Mutating a minibinder against a Methylobacterium DUF6894 protein

The starting design is a 91-residue minibinder that lays several strands against its target, a DUF6894 domain-containing protein from Methylobacterium, with a binder helix adding contacts alongside.

Target sequence: MIRKGADVPRYFFNVFDGRSSPDDVGSVLGGPDDARREGIRLAGAIIDEHAPVIALGSSWHLEVRDEGGALVTRLDLIVDAPAKAA

Starting binder sequence: SDEDFEISGKGPREVVGDYLVKLLHANRHQVVFSLTDLKTGETEYAGAGKPPKSKEEAEEVHRKLVEHIKSMPPPADFDDAVRKVREFLKQ

Folding the sequences together gives this model.
């Protein structure tokens, strides 16, 4: 395990939208709340870009992880299809 | 502030060969491109190694990436295209 210190935190934003798009670069942010908010902003951009073409039953997710690999947050988009009996 | 910027969902995009190259998201912390294979609809996302200082800088990275892809031999497949894009963005 990497030694704890006063290092500036780095966070990784991994997108799983059919393909795995791992973030091997990362971004320096002020802490886990900032990282969560940046993950939400990125997820929003993906949603907005894909709104015209997102099909019912589609799903994808985004993970925000810290430098040690710990999960900060997971964001799931699920576009449910209504039940057939409806 | 006046120095803050954001590109989200309305950034530059260009078709190069079989691929659509979008500047998907950018602010002072990160810049993310998407690469879409137009034959299959598959998309992969990639970040640049340096956060941009301005909207104009982020747009310049997109322009340089597009020109880089145009200057290369056609990638062998989508996985190869993605690998080359990621390599460029880390510079």
């Amino acid at each position: 395990m990497i030694r704890k210190g006063a290092d500036v935190p780095r966070y990784f934003f991994n997108v799983f939208d059919g393909r795995s798009s791992p973030d091997d670069v990362g971004s320096v942010l002020g802490g886990p709340d900032d990282a969560r908010r940046e993950g939400i902003r990125l997820a929003g951009a993906i949603i907005d870009e894909h709104a015209p073409v997102i099909a019912l039953g589609s799903s994808w997710h985004l993970e925000v992880r810290d430098e040690g690999g710990a999960l900060v947050t997971r964001l799931d988009l699920i576009v449910d299809a209504p039940a057939k009996a409806a | 502030s006046d120095e803050d910027f954001e590109i989200s969902g309305k950034g530059p995009r260009e078709v190069v060969g079989d691929y659509l190259v979008k500047l998907l998201h950018a602010n002072r912390h990160q810049v993310v491109f998407s690469l879409t294979d137009l034959k299959t609809g598959e998309t992969e996302y990639a970040g640049a190694g340096k956060p941009p200082k301005s909207k104009e800088e982020a747009e310049e990275v997109h322009r340089k990436l597009v020109e880089h892809i145009k200057s290369m031999p056609p990638p062998a497949d989508f996985d190869d295209a993605v690998r080359k894009v990621r390599e460029f963005l880390k510079q």

Much of the interface runs along a target helix. Binder Asn27 hydrogen bonds to target Glu38 at one end, while binder Arg13 and Lys22 form salt bridges with target Glu49 at the other. Between them, binder Leu24, His25 and Val32 cover the surface around target Leu42 and Ala45. Binder Tyr45 lies against target Val15, Ser21 and Ile46. In a neighboring target loop, Arg19 pairs with binder Glu44 and Asp79, and Asp24 with binder Lys90.

All structures, and all judgments of whether a mutation helps or harms binding, are computed rather than measured. Each trial is made from the baseline, the best design so far, and compared with it.

Binder Lys10 sits in a loop and only grazes target Glu49. What happens with Lys10 to His? Predicted affinity increases, and His10 enters the baseline. The histidine makes light contact with target Asp48 as well as Glu49. Its compact ring may suit this edge of the site, though such faint contacts do not fully explain the gain.

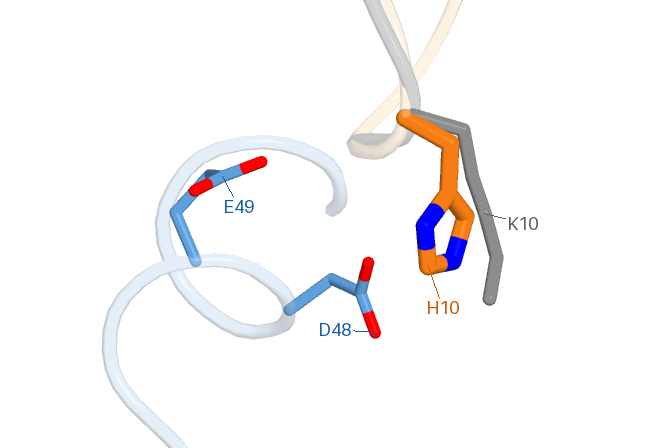
Binder Lys10 to His near target Asp48 and Glu49, with the old side chain in gray, the new one in orange and target residues in blue. Only one of the repeated predictions is pictured each time, with dashes for its possible hydrogen bonds; the discussion ignores those that don't recur across predictions.

Binder Asp4, also in a loop, has no lasting contact with the target. How does Asp4 to Tyr fare? The modelled interface deteriorates sharply, so Asp4 stays. The mutant cannot be placed on the target with confidence, and the contacts offer no explanation.

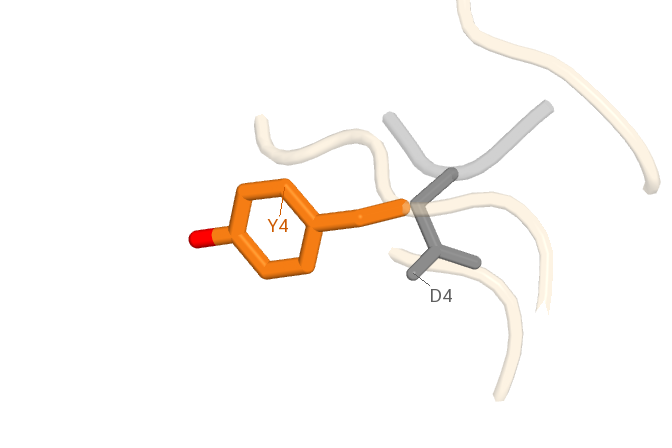
Binder Asp4 to Tyr, with no target residue close enough to be drawn.

What follows from pairing Asn27 to Lys with Glu44 to Tyr? Asn27, on the binder's second strand, hydrogen bonds to target Glu38, while Glu44, on the fourth, rests against target Ser21 and forms a salt bridge with Arg19. Predicted affinity is far lower, and neither mutation is kept. No reliable bound arrangement emerges. Both mutations replace the partner of a charged target residue, which may matter, but this trial cannot divide the blame.

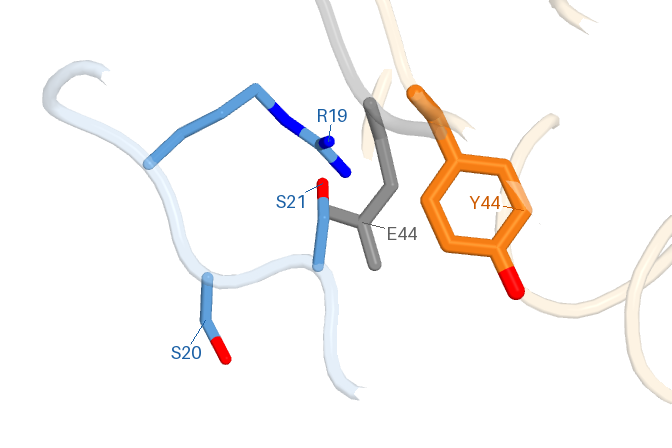
Binder Glu44 to Tyr beside target Arg19, Ser20 and Ser21.

Suppose the only mutation is binder Asn27 to Tyr, again replacing the side chain bonded to target Glu38. What is the result? The modelled interaction gets much weaker, and the baseline stands. The ring leans on target Glu38 and Arg41 without making the hydrogen bond. Binder Arg28 gains a salt bridge to target Asp34, but binder Arg13 loses its bridge to Glu49, suggesting that the bulky ring shifts the binder along the helix.

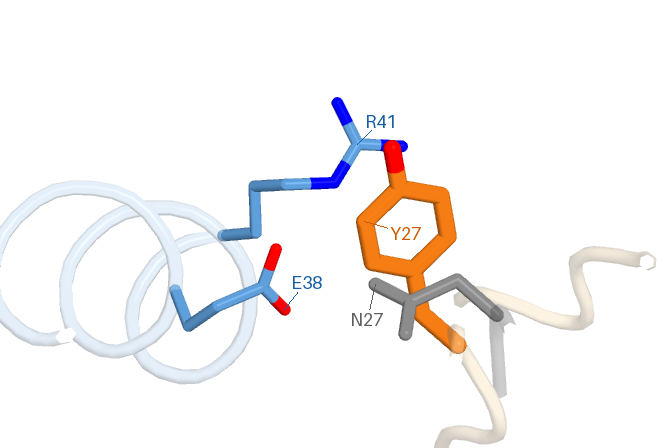
Binder Asn27 to Tyr with target Glu38 and Arg41.

How about binder Asn27 to Ser, which offers target Glu38 a small hydroxyl in place of the amide? Predicted affinity decreases steeply, and the mutation is dropped. Serine still hydrogen bonds to Glu38, and binder His25 and Gln30 now do so too. However, His25 leaves target Ala45, and the bridge from binder Arg13 to target Glu49 is lost. The shorter side chain may preserve its bond at the expense of the fit elsewhere.

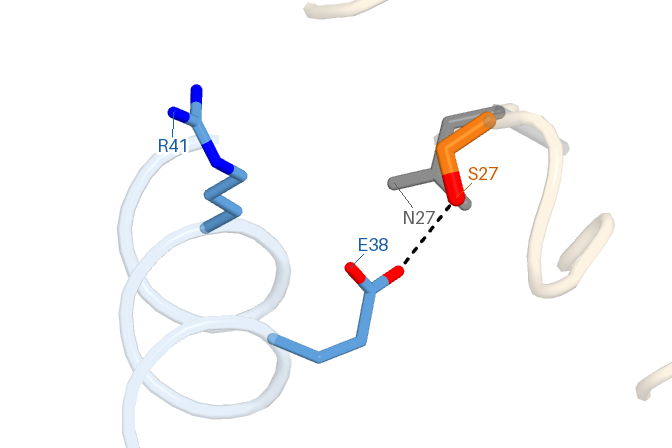
Binder Asn27 to Ser with target Glu38 and Arg41.

Binder Ser8 is a loop residue that brushes target Ala45 and Asp48. What does Ser8 to Arg do together with Asn27 to Met, which puts a nonpolar side chain opposite target Glu38? This design is far inferior by the score and is set aside. Its position on the target is uncertain. Methionine cannot supply asparagine's hydrogen bond, but either mutation could be responsible.

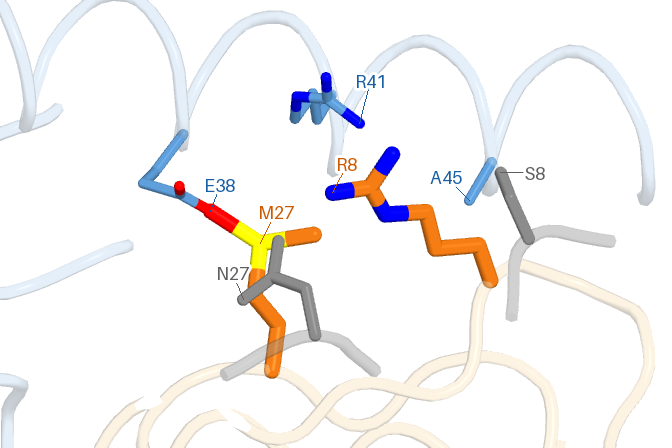
Binder Asn27 to Met and Ser8 to Arg, with target Glu38, Arg41 and Ala45.

With binder Asn27 to Thr, the partner of target Glu38 becomes a branched, polar residue common in strands. Which way does the prediction move? The modelled interaction gets weaker, though less severely than with serine, and Asn27 is retained. Threonine keeps the hydrogen bond, and binder His25 also bonds to Glu38, so the contacts do not account for the decline. The trials at this position suggest that asparagine's particular reach and shape matter as well as its polarity.

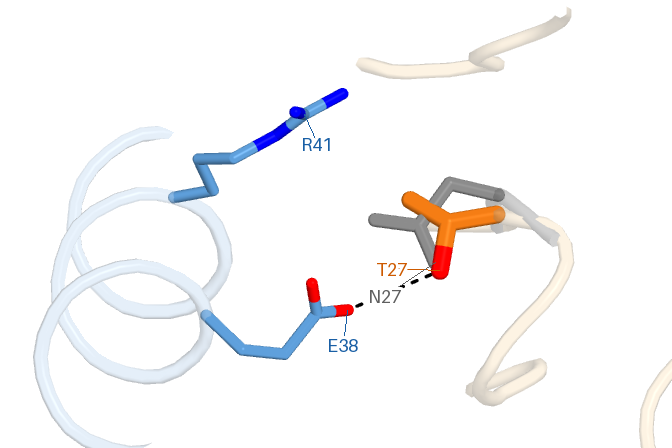
Binder Asn27 to Thr with target Glu38 and Arg41.

What comes of binder Ser8 to Ile, which puts a branched hydrocarbon where serine skims target Ala45 and Asp48? Predicted affinity is much lower, leaving the baseline unchanged. The model finds no dependable way to seat the binder. Crowding against the target helix is one possibility, but there are no trustworthy contacts to confirm it.

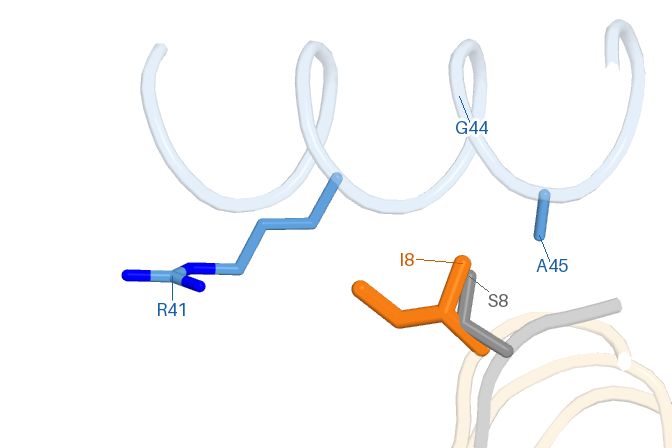
Binder Ser8 to Ile near target Arg41, Gly44 and Ala45.

And binder Ser8 to Arg on its own, placing a positive charge at the position near target Ala45 and Asp48? The modelled interface deteriorates greatly, and Ser8 remains. The arginine settles against target Gly44 and forms no salt bridge with Asp48. Since isoleucine and arginine differ so much in chemistry, their shared bulk is the likelier problem.

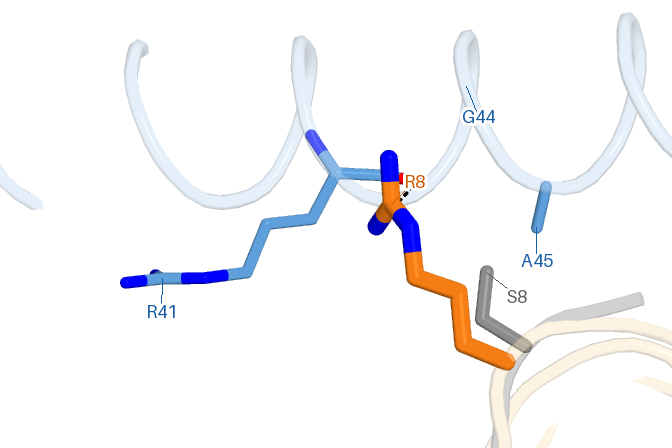
Binder Ser8 to Arg near target Arg41, Gly44 and Ala45.

Binder Glu6, in a loop, lightly touches target Arg41, and binder Leu24, on the second strand, rests on target Ala45 and Glu49. What is the effect of Glu6 to Asp with Leu24 to Phe? Predicted affinity decreases by a wide margin, and both are discarded. Asp6 makes no steady contact, while Phe24 extends its reach to target Leu42 and Ile46. Meanwhile, binder Tyr45 loses its hydrogen bonds to target Asp17 and Ser21. The larger ring may displace Tyr45, which also uses Ile46, although neither mutation is tested alone.

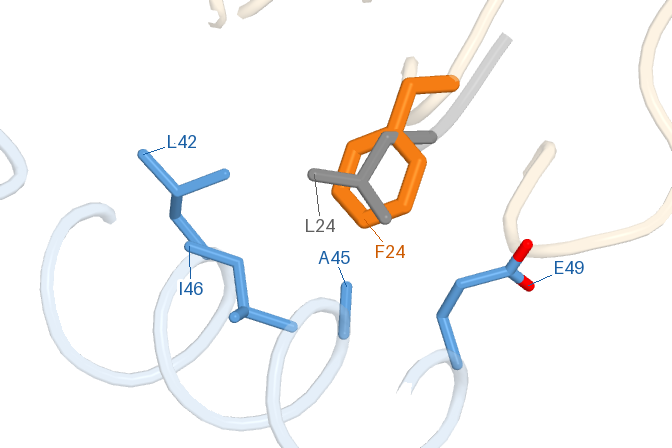
Binder Leu24 to Phe with target Leu42, Ala45, Ile46 and Glu49.

His25, on the binder's second strand, lies across target Arg41, Leu42 and Ala45, while binder Ala48, in a loop, just reaches target Val25. How do His25 to Tyr and Ala48 to Phe perform together? The modelled interface improves, and both are carried forward. Tyr25 keeps the histidine's contacts and also presses against target Glu38, forming a hydrogen bond with it. Phe48 still only grazes Val25. Elsewhere, binder Gln30 bonds to target Glu38, binder Leu24 reaches Ile46, and binder His10 gains a backbone hydrogen bond with Glu49, though binder His29 leaves Glu38. Tyrosine's ring and hydroxyl plausibly suit this partly nonpolar, partly charged surface, but the gain belongs to the pair.

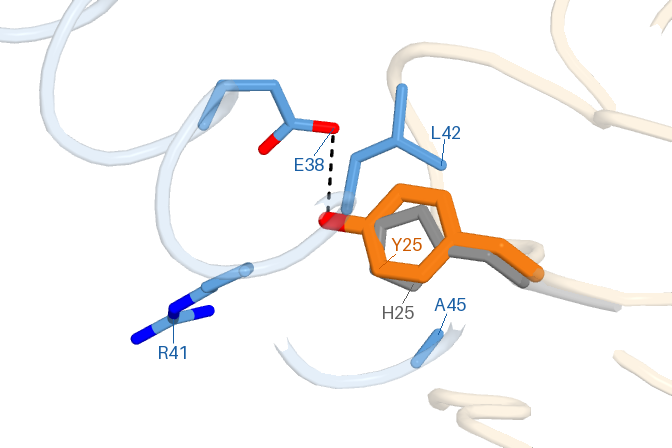
Binder His25 to Tyr with target Glu38, Arg41, Leu42 and Ala45.

On the fourth strand, binder Thr43 has marginal contact with target Asp17, Arg19 and Ser21. Where does Thr43 to Ile lead? The modelled interaction gets far weaker, so threonine stays. Isoleucine lies against target Glu49, which loses its salt bridge to binder Arg13 and its backbone hydrogen bond with binder His10. New links form from binder Ser34 to Glu49 and from binder Glu6 to target Arg41. A nonpolar group may be disturbing the polar network around Glu49.

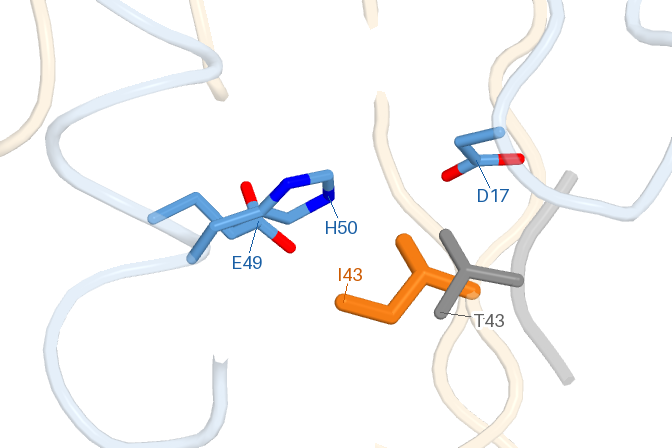
Binder Thr43 to Ile with target Asp17, Glu49 and His50.

Binder Lys22, on the second strand, forms a salt bridge with target Glu49. What does Lys22 to Arg, which keeps the charge, bring about? Predicted affinity is lower, and the baseline keeps lysine. Arg22 holds the bridge and lies against Glu49, but binder Arg13 loses its own bridge there, as does binder Arg86 with target Asp24. The broader arginine head may compete with Arg13 for the same carboxylate.

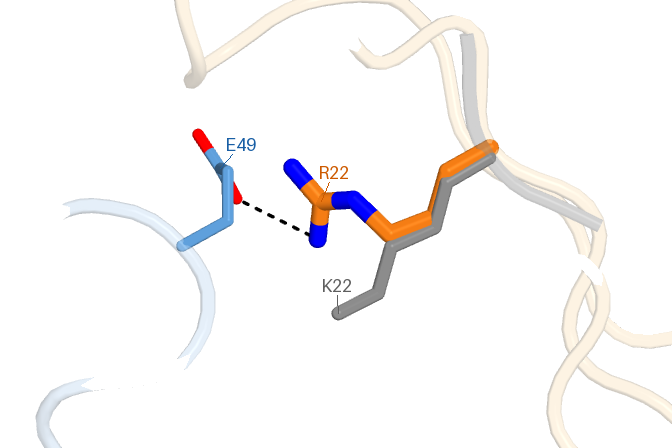
Binder Lys22 to Arg beside target Glu49.

What about the reverse exchange, Arg86 to Lys, in the binder's second helix? The arginine hydrogen bonds to the backbone of target Pro22 and forms a salt bridge with Asp24. The mutant is inferior by the score and is not adopted. Lysine makes neither interaction and scarcely reaches Pro22. Arginine's longer, forked side chain probably lets it serve both partners at once.

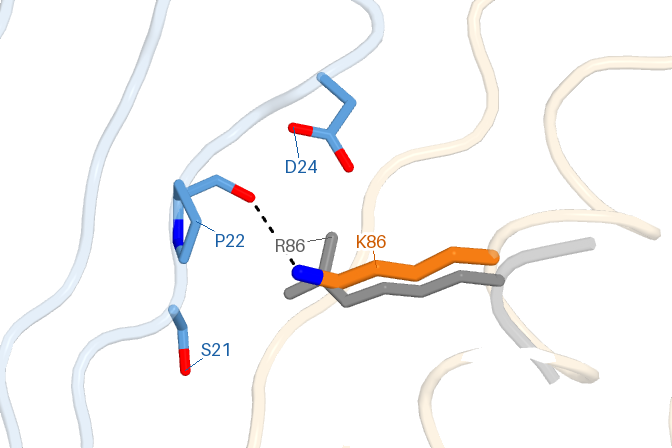
Binder Arg86 to Lys with target Ser21, Pro22 and Asp24.

Arg13, on the binder's first strand, is another salt bridge partner of target Glu49. How does the design respond to Arg13 to Leu? Predicted affinity decreases, so Arg13 is kept. Leucine finds no lasting contact. Binder Ser34 picks up a hydrogen bond to Glu49, but binder His10 loses its backbone bond there, Leu24 leaves target Ile46, and Tyr45 loses its bond to target Asp17. The bridge seems to help hold the surrounding interface in position.

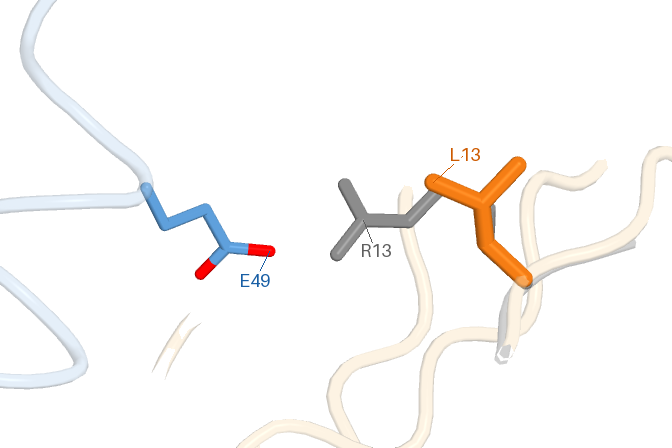
Binder Arg13 to Leu beside target Glu49.

Binder Gly47, on the fourth strand, makes only glancing contact with target Val25. What happens when Gly47 to Lys puts a long, charged side chain there? The modelled interaction gets stronger, and Lys47 joins the baseline. It lies along target Asp23 and Val25, forming a salt bridge with Asp23 and a hydrogen bond with Ser27. Binder His29 also gains a backbone hydrogen bond with Ser27. Lysine likely suits this loop because its hydrocarbon stem can cover the valine while its amine meets the acid.

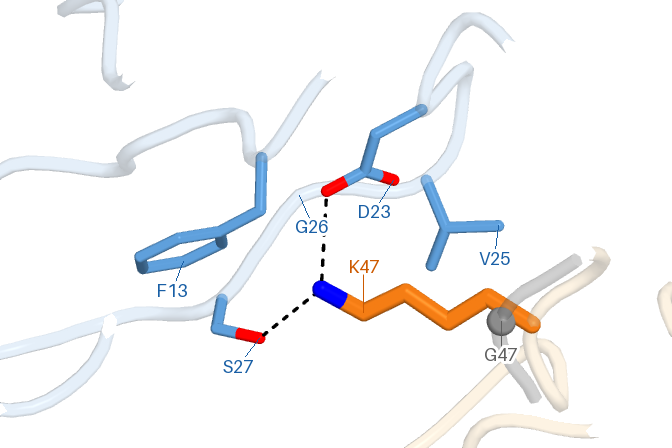
Binder Gly47 to Lys with target Phe13, Asp23, Val25, Gly26 and Ser27.

The best design overall carries Lys10 to His, His25 to Tyr, Gly47 to Lys and Ala48 to Phe. Its predicted affinity is far higher than that of the starting design, and its interface is modelled with confidence.

Final binder sequence: SDEDFEISGHGPREVVGDYLVKLLYANRHQVVFSLTDLKTGETEYAKFGKPPKSKEEAEEVHRKLVEHIKSMPPPADFDDAVRKVREFLKQ

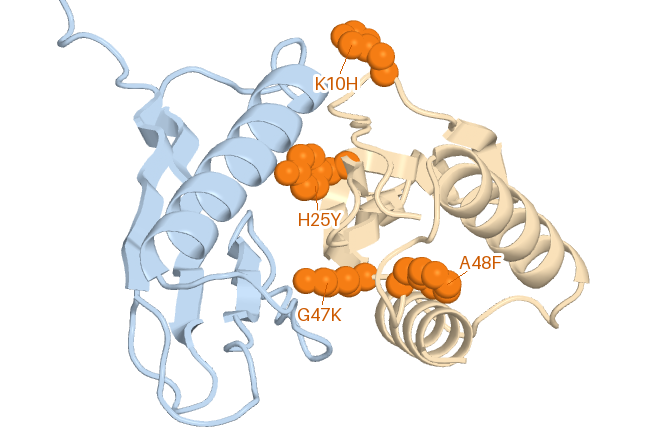
The whole final complex, with the target in pale blue, the binder in pale orange and the side chains that differ from the start as orange spheres.

Along the target helix, the predictions favor nonpolar cover in the middle and well-matched polar partners at the acidic ends. Binder Leu24, Tyr25 and Val32 cover target Leu42, Ala45 and Ile46. Target Glu38 takes hydrogen bonds from binder Asn27, Gln30 and Tyr25, the last tested only alongside Phe48. Target Glu49 is best served by binder Arg13 and Lys22, with His10 nearby.

Along the target loop, the favored design supplies complementary charges: binder Glu44 and Asp79 for target Arg19, Lys47 for target Asp23, and Arg86 and Lys90 for target Asp24. Binder Tyr45 spans loop and helix with its ring and hydrogen bonds. The predictions argue against replacing binder Asn27, adding bulk at Ser8, placing tyrosine at position 4, or putting nonpolar side chains at positions 13 and 43. They also disfavor Phe24 combined with Asp6, and exchanging lysine and arginine at positions 22 and 86, where shape appears to matter as well as charge.